The target is leucyl/phenylalanyl-tRNA--protein transferase.

Target sequence: MTAYLLHDELIFPHPEYADPDGLLAIGGDLSPDRLILAYKSGIFPWYNHKPILWWSPSKRPLIFPRLFKMSRSLYQTLKKDIYRVSFDKDFVTVIKGCATAPRKDSTGTWITEEMIEAYTLLHKLGFAHSVEVWFNDKIVGGLYGISIGRAFFGESMFTLMKDASKVAISCLVEHLILNNFYFIDCQITNKHLIRLGAYEIPRSVFLILLKEAVQKETLTNKWDRDFEFTSKTAKFLKEKLIPR

Starting minibinder sequence: MRRREGRRKVLEIHVPYEGKRVRVIIYHLIEDDEDYIDFDIYINGEHREVVSYNPNKVKTRVYPASEYR

A model of the two together, with the target as the first chain:
Amino acid sequence: MTAYLLHDELIFPHPEYADPDGLLAIGGDLSPDRLILAYKSGIFPWYNHKPILWWSPSKRPLIFPRLFKMSRSLYQTLKKDIYRVSFDKDFVTVIKGCATAPRKDSTGTWITEEMIEAYTLLHKLGFAHSVEVWFNDKIVGGLYGISIGRAFFGESMFTLMKDASKVAISCLVEHLILNNFYFIDCQITNKHLIRLGAYEIPRSVFLILLKEAVQKETLTNKWDRDFEFTSKTAKFLKEKLIPR
Amino acid sequence: MRRREGRRKVLEIHVPYEGKRVRVIIYHLIEDDEDYIDFDIYINGEHREVVSYNPNKVKTRVYPASEYR
């Protein structure tokens, strides 16, 4: 099956037309309207070099917030109040931290900068959010993602100090539980996500859940929260998570 | 069937989808030391199927609703 070539029209083929590896479409742009349409449709961009590649894998790793797995060691880290956490204080530092992680195959920096610019614009529009993890007034980890309705799309995370990214996602999960989010879509499965509680869900079921999630009002305001004491998050999660 | 016992509701949604009224109830279950997530799927008010996943198994299982009642 040949991947669809996108044109100027703001449309995507139905995700069922994706090839077995999940490739659905080629080309287009990273405009806010196209990115929002893609995420609402269960589609995401992922590529090293142009042209832009658009994916909708047949299986999606989802974390349901109440099924997040908080390991005993993560619980202890949260209780120690080592880190301060914030939302939406420094999106650019977080996405740049994620962009320099070893997971990249190449140094195509202008394509990397194009993605940073596109997602920074989504942040200014209220659709992308960052979680910053601080130690001694320096960002030492974090994550960023897309929020549409009751769906969160976890894009990437990074860590410079032990457990920093796990602390970030713990605080995110608290926020998502409090705001009745349906799931975190992690796009591509790996063992780290499974250890954090992800389930690999068939695309057909994911798309049904997504349809309802994205019909809800999006929280486009800044997520202006500070987590001075992550021990409060540890207590919240201990009480709210379903034991696994 | 034992899968119905001890299930904890995680999420319930109601959505019009492809011209039908779809209700999905998501449950979590531990059975025989295995971790499962179940999707009870109702289409136009009829309980059609349960889809059950275990992150440690390759294959998804689909049950007719009658096996759960």
């Amino acid at each position: 099956m040949t991947a669809y070539l996108l044109h100027d029209e703001l449309i995507f083929p139905h995700p069922e037309y994706a090839d077995p590896d999940g490739l659905l479409a080629i080309g287009g742009d990273l405009s806010p309207d196209r990115l929002i349409l893609a995420y609402k449709s269960g589609i995401f961009p992922w590529y090293n070099h142009k042209p832009i590649l658009w994916w909708s894998p047949s299986k999606r790793p989802l974390i349901f917030p109440r099924l997040f797995k908080m390991s005993r060691s993560l619980y202890q880290t949260l209780k120690k109040d080592i880190y301060r956490v914030s939302f939406d204080k420094d999106f650019v530092t977080v996405i740049k931290g994620c962009a320099t992680a070893p997971r990249k195959d190449s140094t195509g920096t202008w394509i990397t900068e194009e993605m940073i610019e596109a997602y920074t614009l989504l942040h200014k529009l209220g659709f992308a959010h960052s979680v910053e993890v601080w130690f001694n007034d320096k960002i030492v980890g974090g994550l960023y993602g897309i929020s549409i309705g009751r769906a969160f799309f976890g894009e990437s995370m990074f860590t410079l100090m032990k457990d920093a990214s796990k602390v970030a996602i713990s605080c995110l999960v608290e926020h998502l539980i409090l705001n009745n989010f349906y799931f975190i879509d992690c796009q591509i499965t790996n063992k780290h996500l499974i250890r954090l509680g992800a389930y690999e869900i068939p695309r057909s079921v994911f798309l049904i859940l997504l349809k309802e999630a994205v019909q809800k009002e999006t929280l486009t305001n800044k997520w202006d929260r500070d987590f001075e004491f992550t021990s409060k998050t540890a207590k919240f999660l201990k009480e709210k998570l379903i034991p696994r | 069937m034992r899968r119905r016992e001890g299930r904890r509701k995680v999420l319930e949604i109601h959505v019009p989808y492809e011209g039908k009224r779809v209700r999905v109830i998501i449950y979590h279950l531990i059975e025989d030391d295995e971790d499962y997530i179940d999707f009870d799927i109702y289409i136009n008010g009829e309980h059609r199927e349960v889809v059950s996943y275990n992150p440690n198994k390759v294959k998804t299982r689909v049950y007719p609703a009658s096996e759960y009642r």

All structures and binding effects here are computed predictions, not experimental measurements.

The first candidate changes the binder's F to L at position 39 and V to R at position 58. F39, on strand 3, rests against target F64, I201 and V205, while V58, on strand 5, has no steady partner. Predicted engagement with the target intensifies. L39 keeps I201 and V205, R58 forms a salt bridge with target E200, and binder L11 and V51 gain contacts with target F64 and P202, respectively. The smaller leucine may let the sheet settle closer, though either mutation could be responsible. This becomes the template, the best design so far, on which new candidates are built.

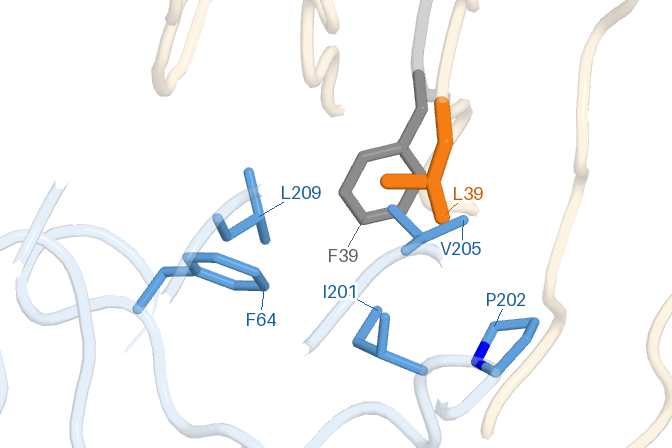
F to L at position 39, with the old side chain gray, the new one orange, and target F64, I201, P202, V205 and L209 blue. Each close-up shows one of several predicted models, with close polar atoms joined by dashes; the description keeps to bonds found in a majority of the models.

Next come R to L at position 8 and Y to M at position 17, both on strand 1. R8 touches target I242, and Y17 lies against L207, I208 and K211 on a target helix. Next to the template, this variant is predicted to bind worse. L8 still reaches I242, but M17 only grazes I208 and K211, suggesting that a flexible chain covers this helix less well than a broad ring.

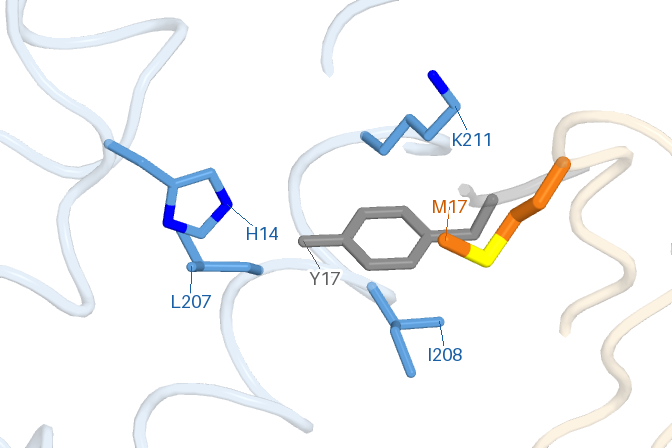
Y to M at position 17, with target H14, L207, I208 and K211.

The third candidate pairs V to M at position 15 with L to P at position 39. V15, on strand 1, meets target K211 and E212, and L39 meets target I201 and V205. The modelled effect on binding is strongly negative. M15 keeps its partners, but P39 loses I201, and hydrogen bonds to target Y199, E200 and K211 disappear elsewhere. Proline lacks a backbone NH and may distort strand 3, which would explain such scattered losses.

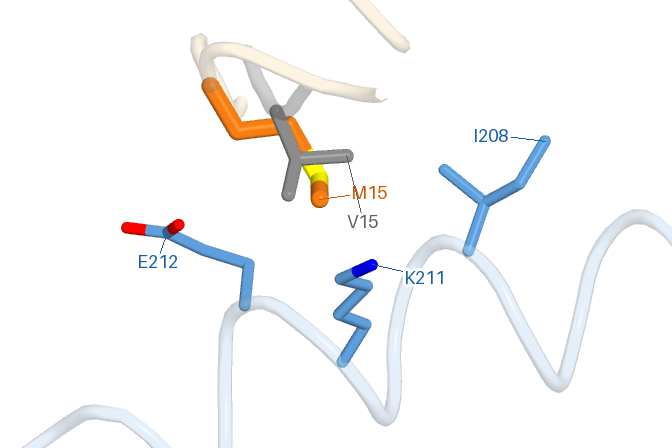
V to M at position 15, with target I208, K211 and E212.

Now consider Y to F at position 17 with I to V at position 26. Y17 covers target L207, I208 and K211, while I26, on strand 2, contacts target F64 and L209. What this pair does to predicted binding is improve it. F17 keeps all three partners, so the hydroxyl looks dispensable, and V26 keeps only F64. These contacts do not explain the gain. Both mutations enter the template.

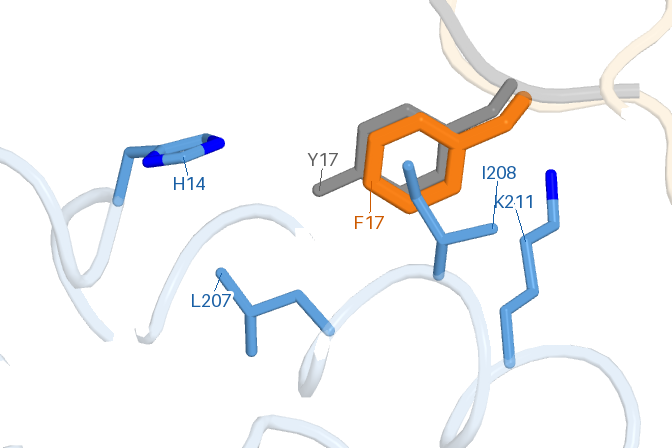
Y to F at position 17, beside target H14, L207, I208 and K211.

The fifth candidate carries R to E at position 8 and I to W at position 37. R8 leans on target I242, and I37, on strand 3, sits against target F64 and Y199. Engagement is expected to fade sharply. E8 adds a salt bridge to target R244, and W37 meets target L67, G197 and Y199, but the binder shifts and its D35 loses a hydrogen bond to Y199. Tryptophan may be too bulky here, making new contacts at the expense of the overall fit.

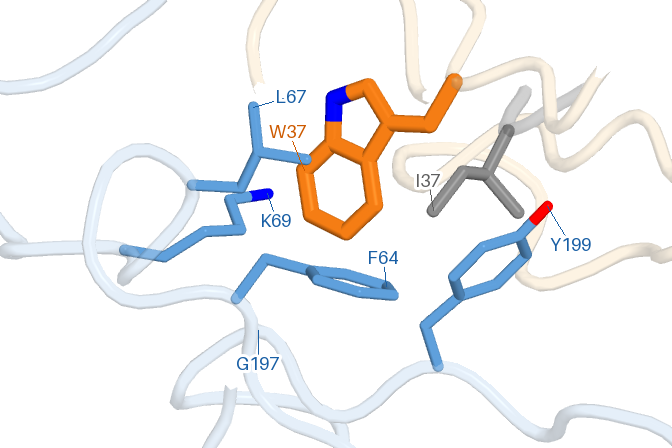
I to W at position 37, with target F64, L67, K69, G197 and Y199.

Take V to A at position 24 with R to Y at position 58. V24, on strand 2, touches target L209, while R58 lies on target I194 and pairs with E200. Compared with the template, the variant binds worse in the model. A24 merely brushes target I208 and L209, and Y58 keeps I194 without the salt bridge. Thinner hydrophobic packing at position 24 is a plausible cause, although the two effects are not separated.

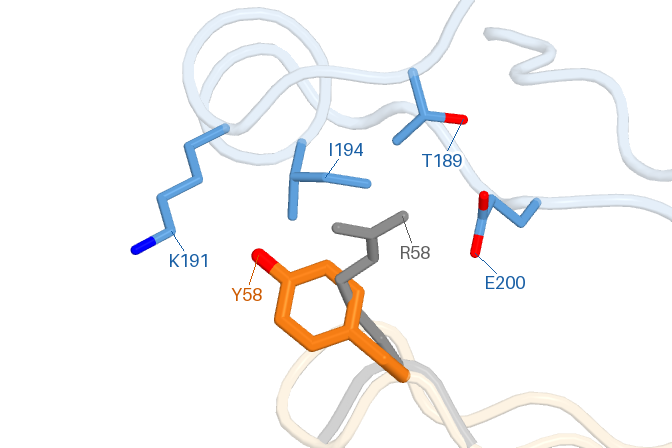
R to Y at position 58, with target T189, K191, I194 and E200.

The seventh candidate combines K to E at position 9 with L to M at position 39. K9, on strand 1, hardly reaches target R66, whereas L39 rests on target I201 and V205. The computed effect on binding is about neutral, and the template stands. E9 stays peripheral, and M39 keeps both partners, so another flexible hydrophobic residue of similar size appears to serve.

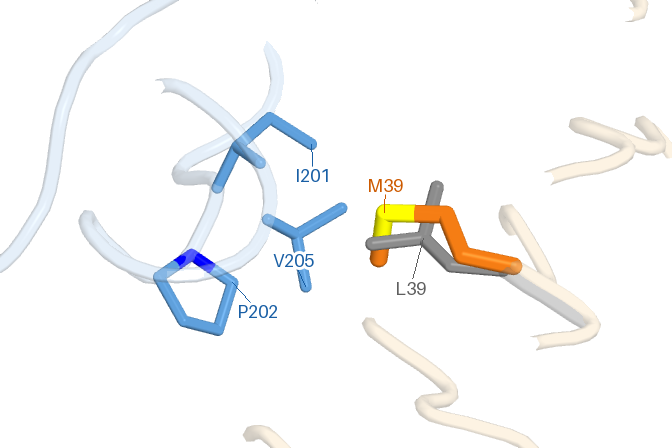
L to M at position 39, with target I201, P202 and V205.

Another candidate has H to T at position 14 and F to Y at position 17. The binder's H14, on strand 1, makes a backbone hydrogen bond to target E212, and F17 covers target L207, I208 and K211. These mutations do essentially nothing to predicted binding, and neither is kept. T14 only skims E212, while Y17 retains all three partners. Either ring seems acceptable, which hints that V26 contributed to the fourth candidate's gain.

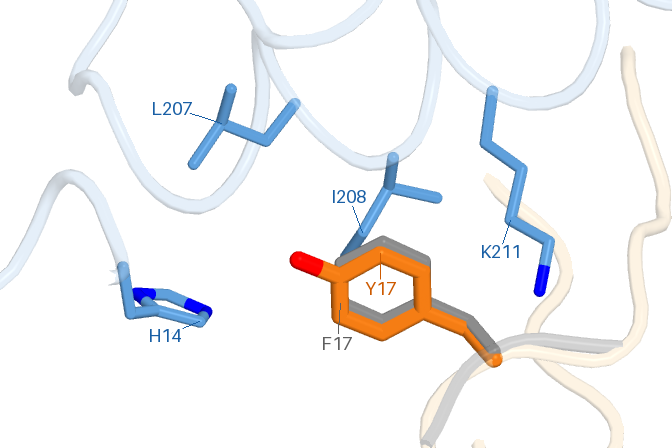
F to Y at position 17, with target H14, L207, I208 and K211.

The ninth candidate joins K to E at position 9 with L to G at position 11. K9 grazes target R66, and L11, on the same strand, nestles against target F64 and Y182. Predicted engagement falls steeply. The model cannot place the binder reliably, so there are no new contacts to read. Since E9 is tolerated in the seventh candidate, suspicion falls on glycine, which removes a hydrophobic side chain and may loosen the strand.

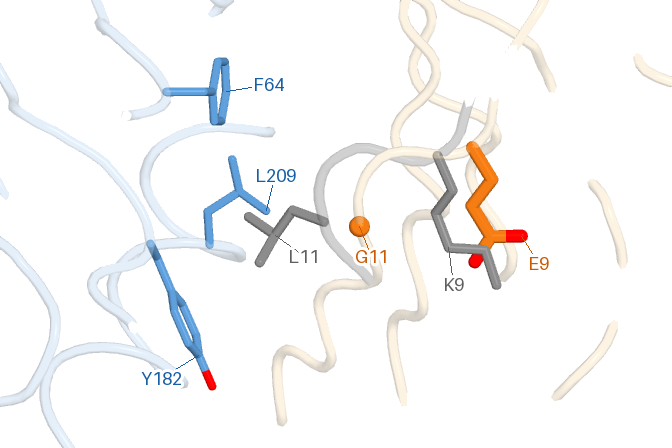
L to G at position 11 and K to E at position 9, laid onto the template's pose, with target F64, Y182 and L209.

Consider next D to N at position 35 and P to V at position 55. D35, on strand 3, hydrogen-bonds to target Y199 and forms a salt bridge with R244, while P55 touches Y199 from a loop. Next to the template, this variant is expected to bind far worse. V55 still meets Y199, but N35 retains just a faint contact with R244. Binder I37 also loses target F64, and binder R58 loses target I194. The missing negative charge probably matters, though the branched valine may contribute.

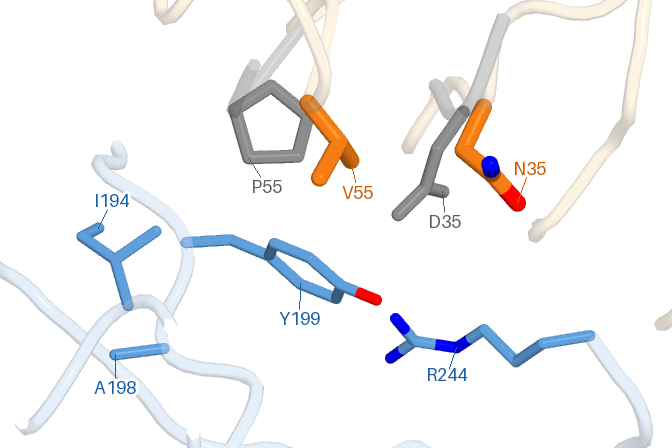
P to V at position 55 and D to N at position 35, with target I194, A198, Y199 and R244.

The eleventh candidate makes P to E at position 16 and P to A at position 55. The backbone of P16, on strand 1, hydrogen-bonds to target K211, and P55 rests on target Y199. The predicted effect on binding is positive. E16 scarcely contacts K211 and A55 stays on Y199, so the contacts offer no clear explanation. Replacing the prolines may relieve backbone strain. Both mutations join the template.

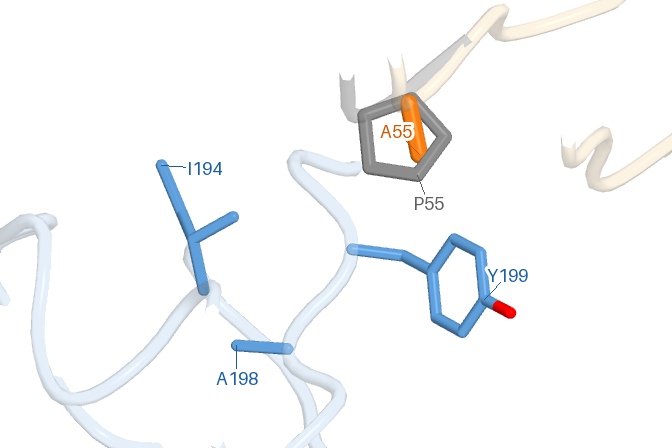
P to A at position 55, with target I194, A198 and Y199.

On strand 3, I to Y at position 37 comes with L to V at position 39. I37 contacts target F64 and Y199, and L39 contacts target I201 and V205. What the pair does to modelled binding is reduce it greatly, and no dependable bound arrangement emerges. Like tryptophan, tyrosine may crowd position 37, while the shorter valine may underfill position 39.

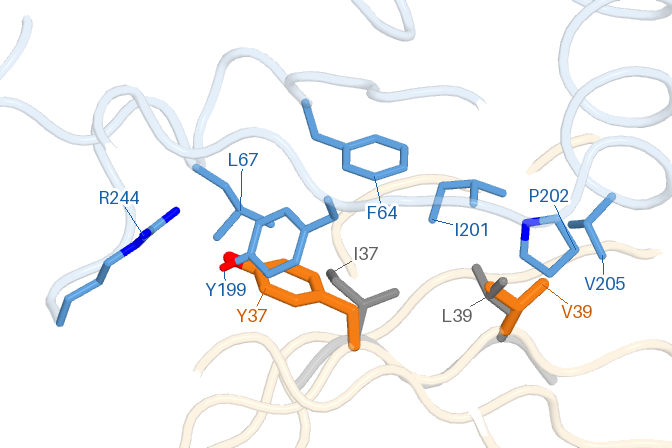
I to Y at position 37 and L to V at position 39, laid onto the template's pose, with target F64, L67, Y199, I201, P202, V205 and R244.

The thirteenth candidate has H to Y at position 28 and D to E at position 35. H28, on strand 2, touches target L67, D35 pairs with target R244, and both hydrogen-bond to target Y199. Engagement is predicted to remain steady, leaving the template unchanged. Y28 lies against L67 and R244, while E35 keeps the hydrogen bond and salt bridge and adds a bridge to target K69. The contrast with asparagine suggests that charge matters more than length at position 35.

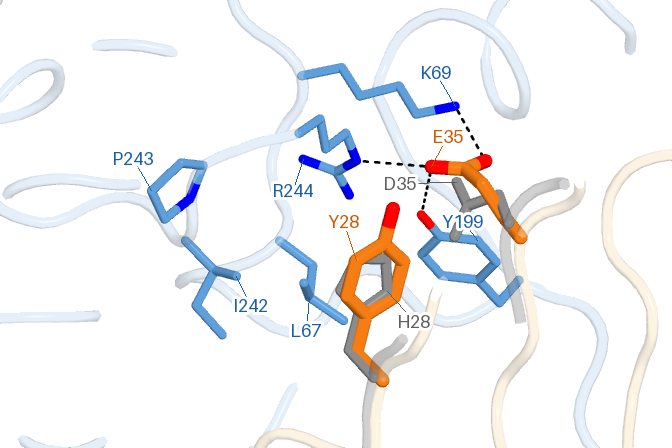
H to Y at position 28 and D to E at position 35, with target L67, K69, Y199, I242, P243 and R244.

Now H to Y at position 28 accompanies I to W at position 37. H28 meets target L67 and Y199, and I37 meets target F64 and Y199. Against the template, computed binding is much worse. Y28 reaches target L67, I242 and P243, and W37 trades F64 for L67. The binder's strand 1 rearranges its contacts, losing a hydrogen bond to target E212. Because Y28 is tolerated in the previous candidate, bulk at position 37 is the likelier cause.

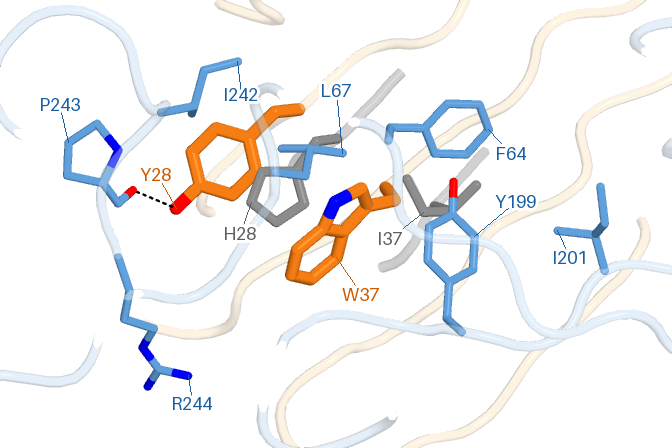
I to W at position 37 and H to Y at position 28, with target F64, L67, Y199, I201, I242, P243 and R244.

The fifteenth candidate couples F to Y at position 17 with R to A at position 58. F17 lies on target L207, I208 and K211, and R58 engages target I194 and E200. The expected effect on binding is roughly neutral, so neither is adopted. Y17 preserves the ring's contacts, while A58 hardly reaches E200. The salt bridge thus seems to add little, pointing toward L39 in the first candidate's gain and A24 in the sixth's loss.

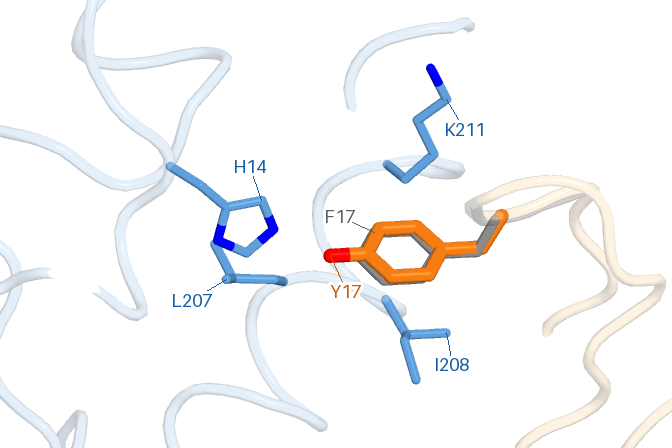
F to Y at position 17, near target H14, L207, I208 and K211.

The best design overall is the eleventh candidate, which carries E16, F17, V26, L39, A55 and R58 and is predicted to bind far better than the start.

Its sequence: MRRREGRRKVLEIHVEFEGKRVRVIVYHLIEDDEDYIDLDIYINGEHREVVSYNANKRKTRVYPASEYR

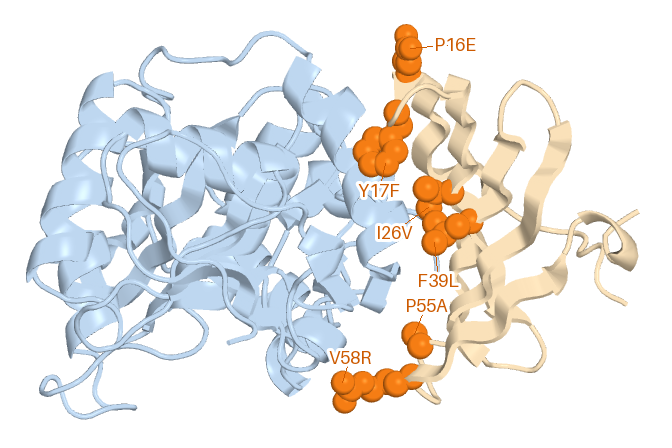
The whole final complex, with the target pale blue, the binder pale orange, and side chains that differ from the start as orange spheres.

For this target, the predictions favor a sheet whose hydrophobic side chains are closely matched in size to the surface. On strand 1, that means leucine at position 11 against target F64 and Y182, and an aromatic ring at 17 against target L207, I208 and K211, with binder I13 and V15 lining the same helix. Valines suit positions 24 and 26, facing target L209 and F64. Isoleucine suits 37, against target F64 and Y199, and leucine or methionine suits 39, against target I201 and V205.

Among polar contacts, the predictions most favor an acidic residue at binder position 35, within reach of target Y199 and R244, whereas positions 9, 14, 28 and 58 appear more forgiving. They also favor replacing the prolines at 16 and 55 with glutamate and alanine. Since the mutations come in pairs, what to avoid is inferred: large aromatics at 37, proline at 39, glycine at 11, and the loss of the ring at 17, the bulk at 24 or the charge at 35.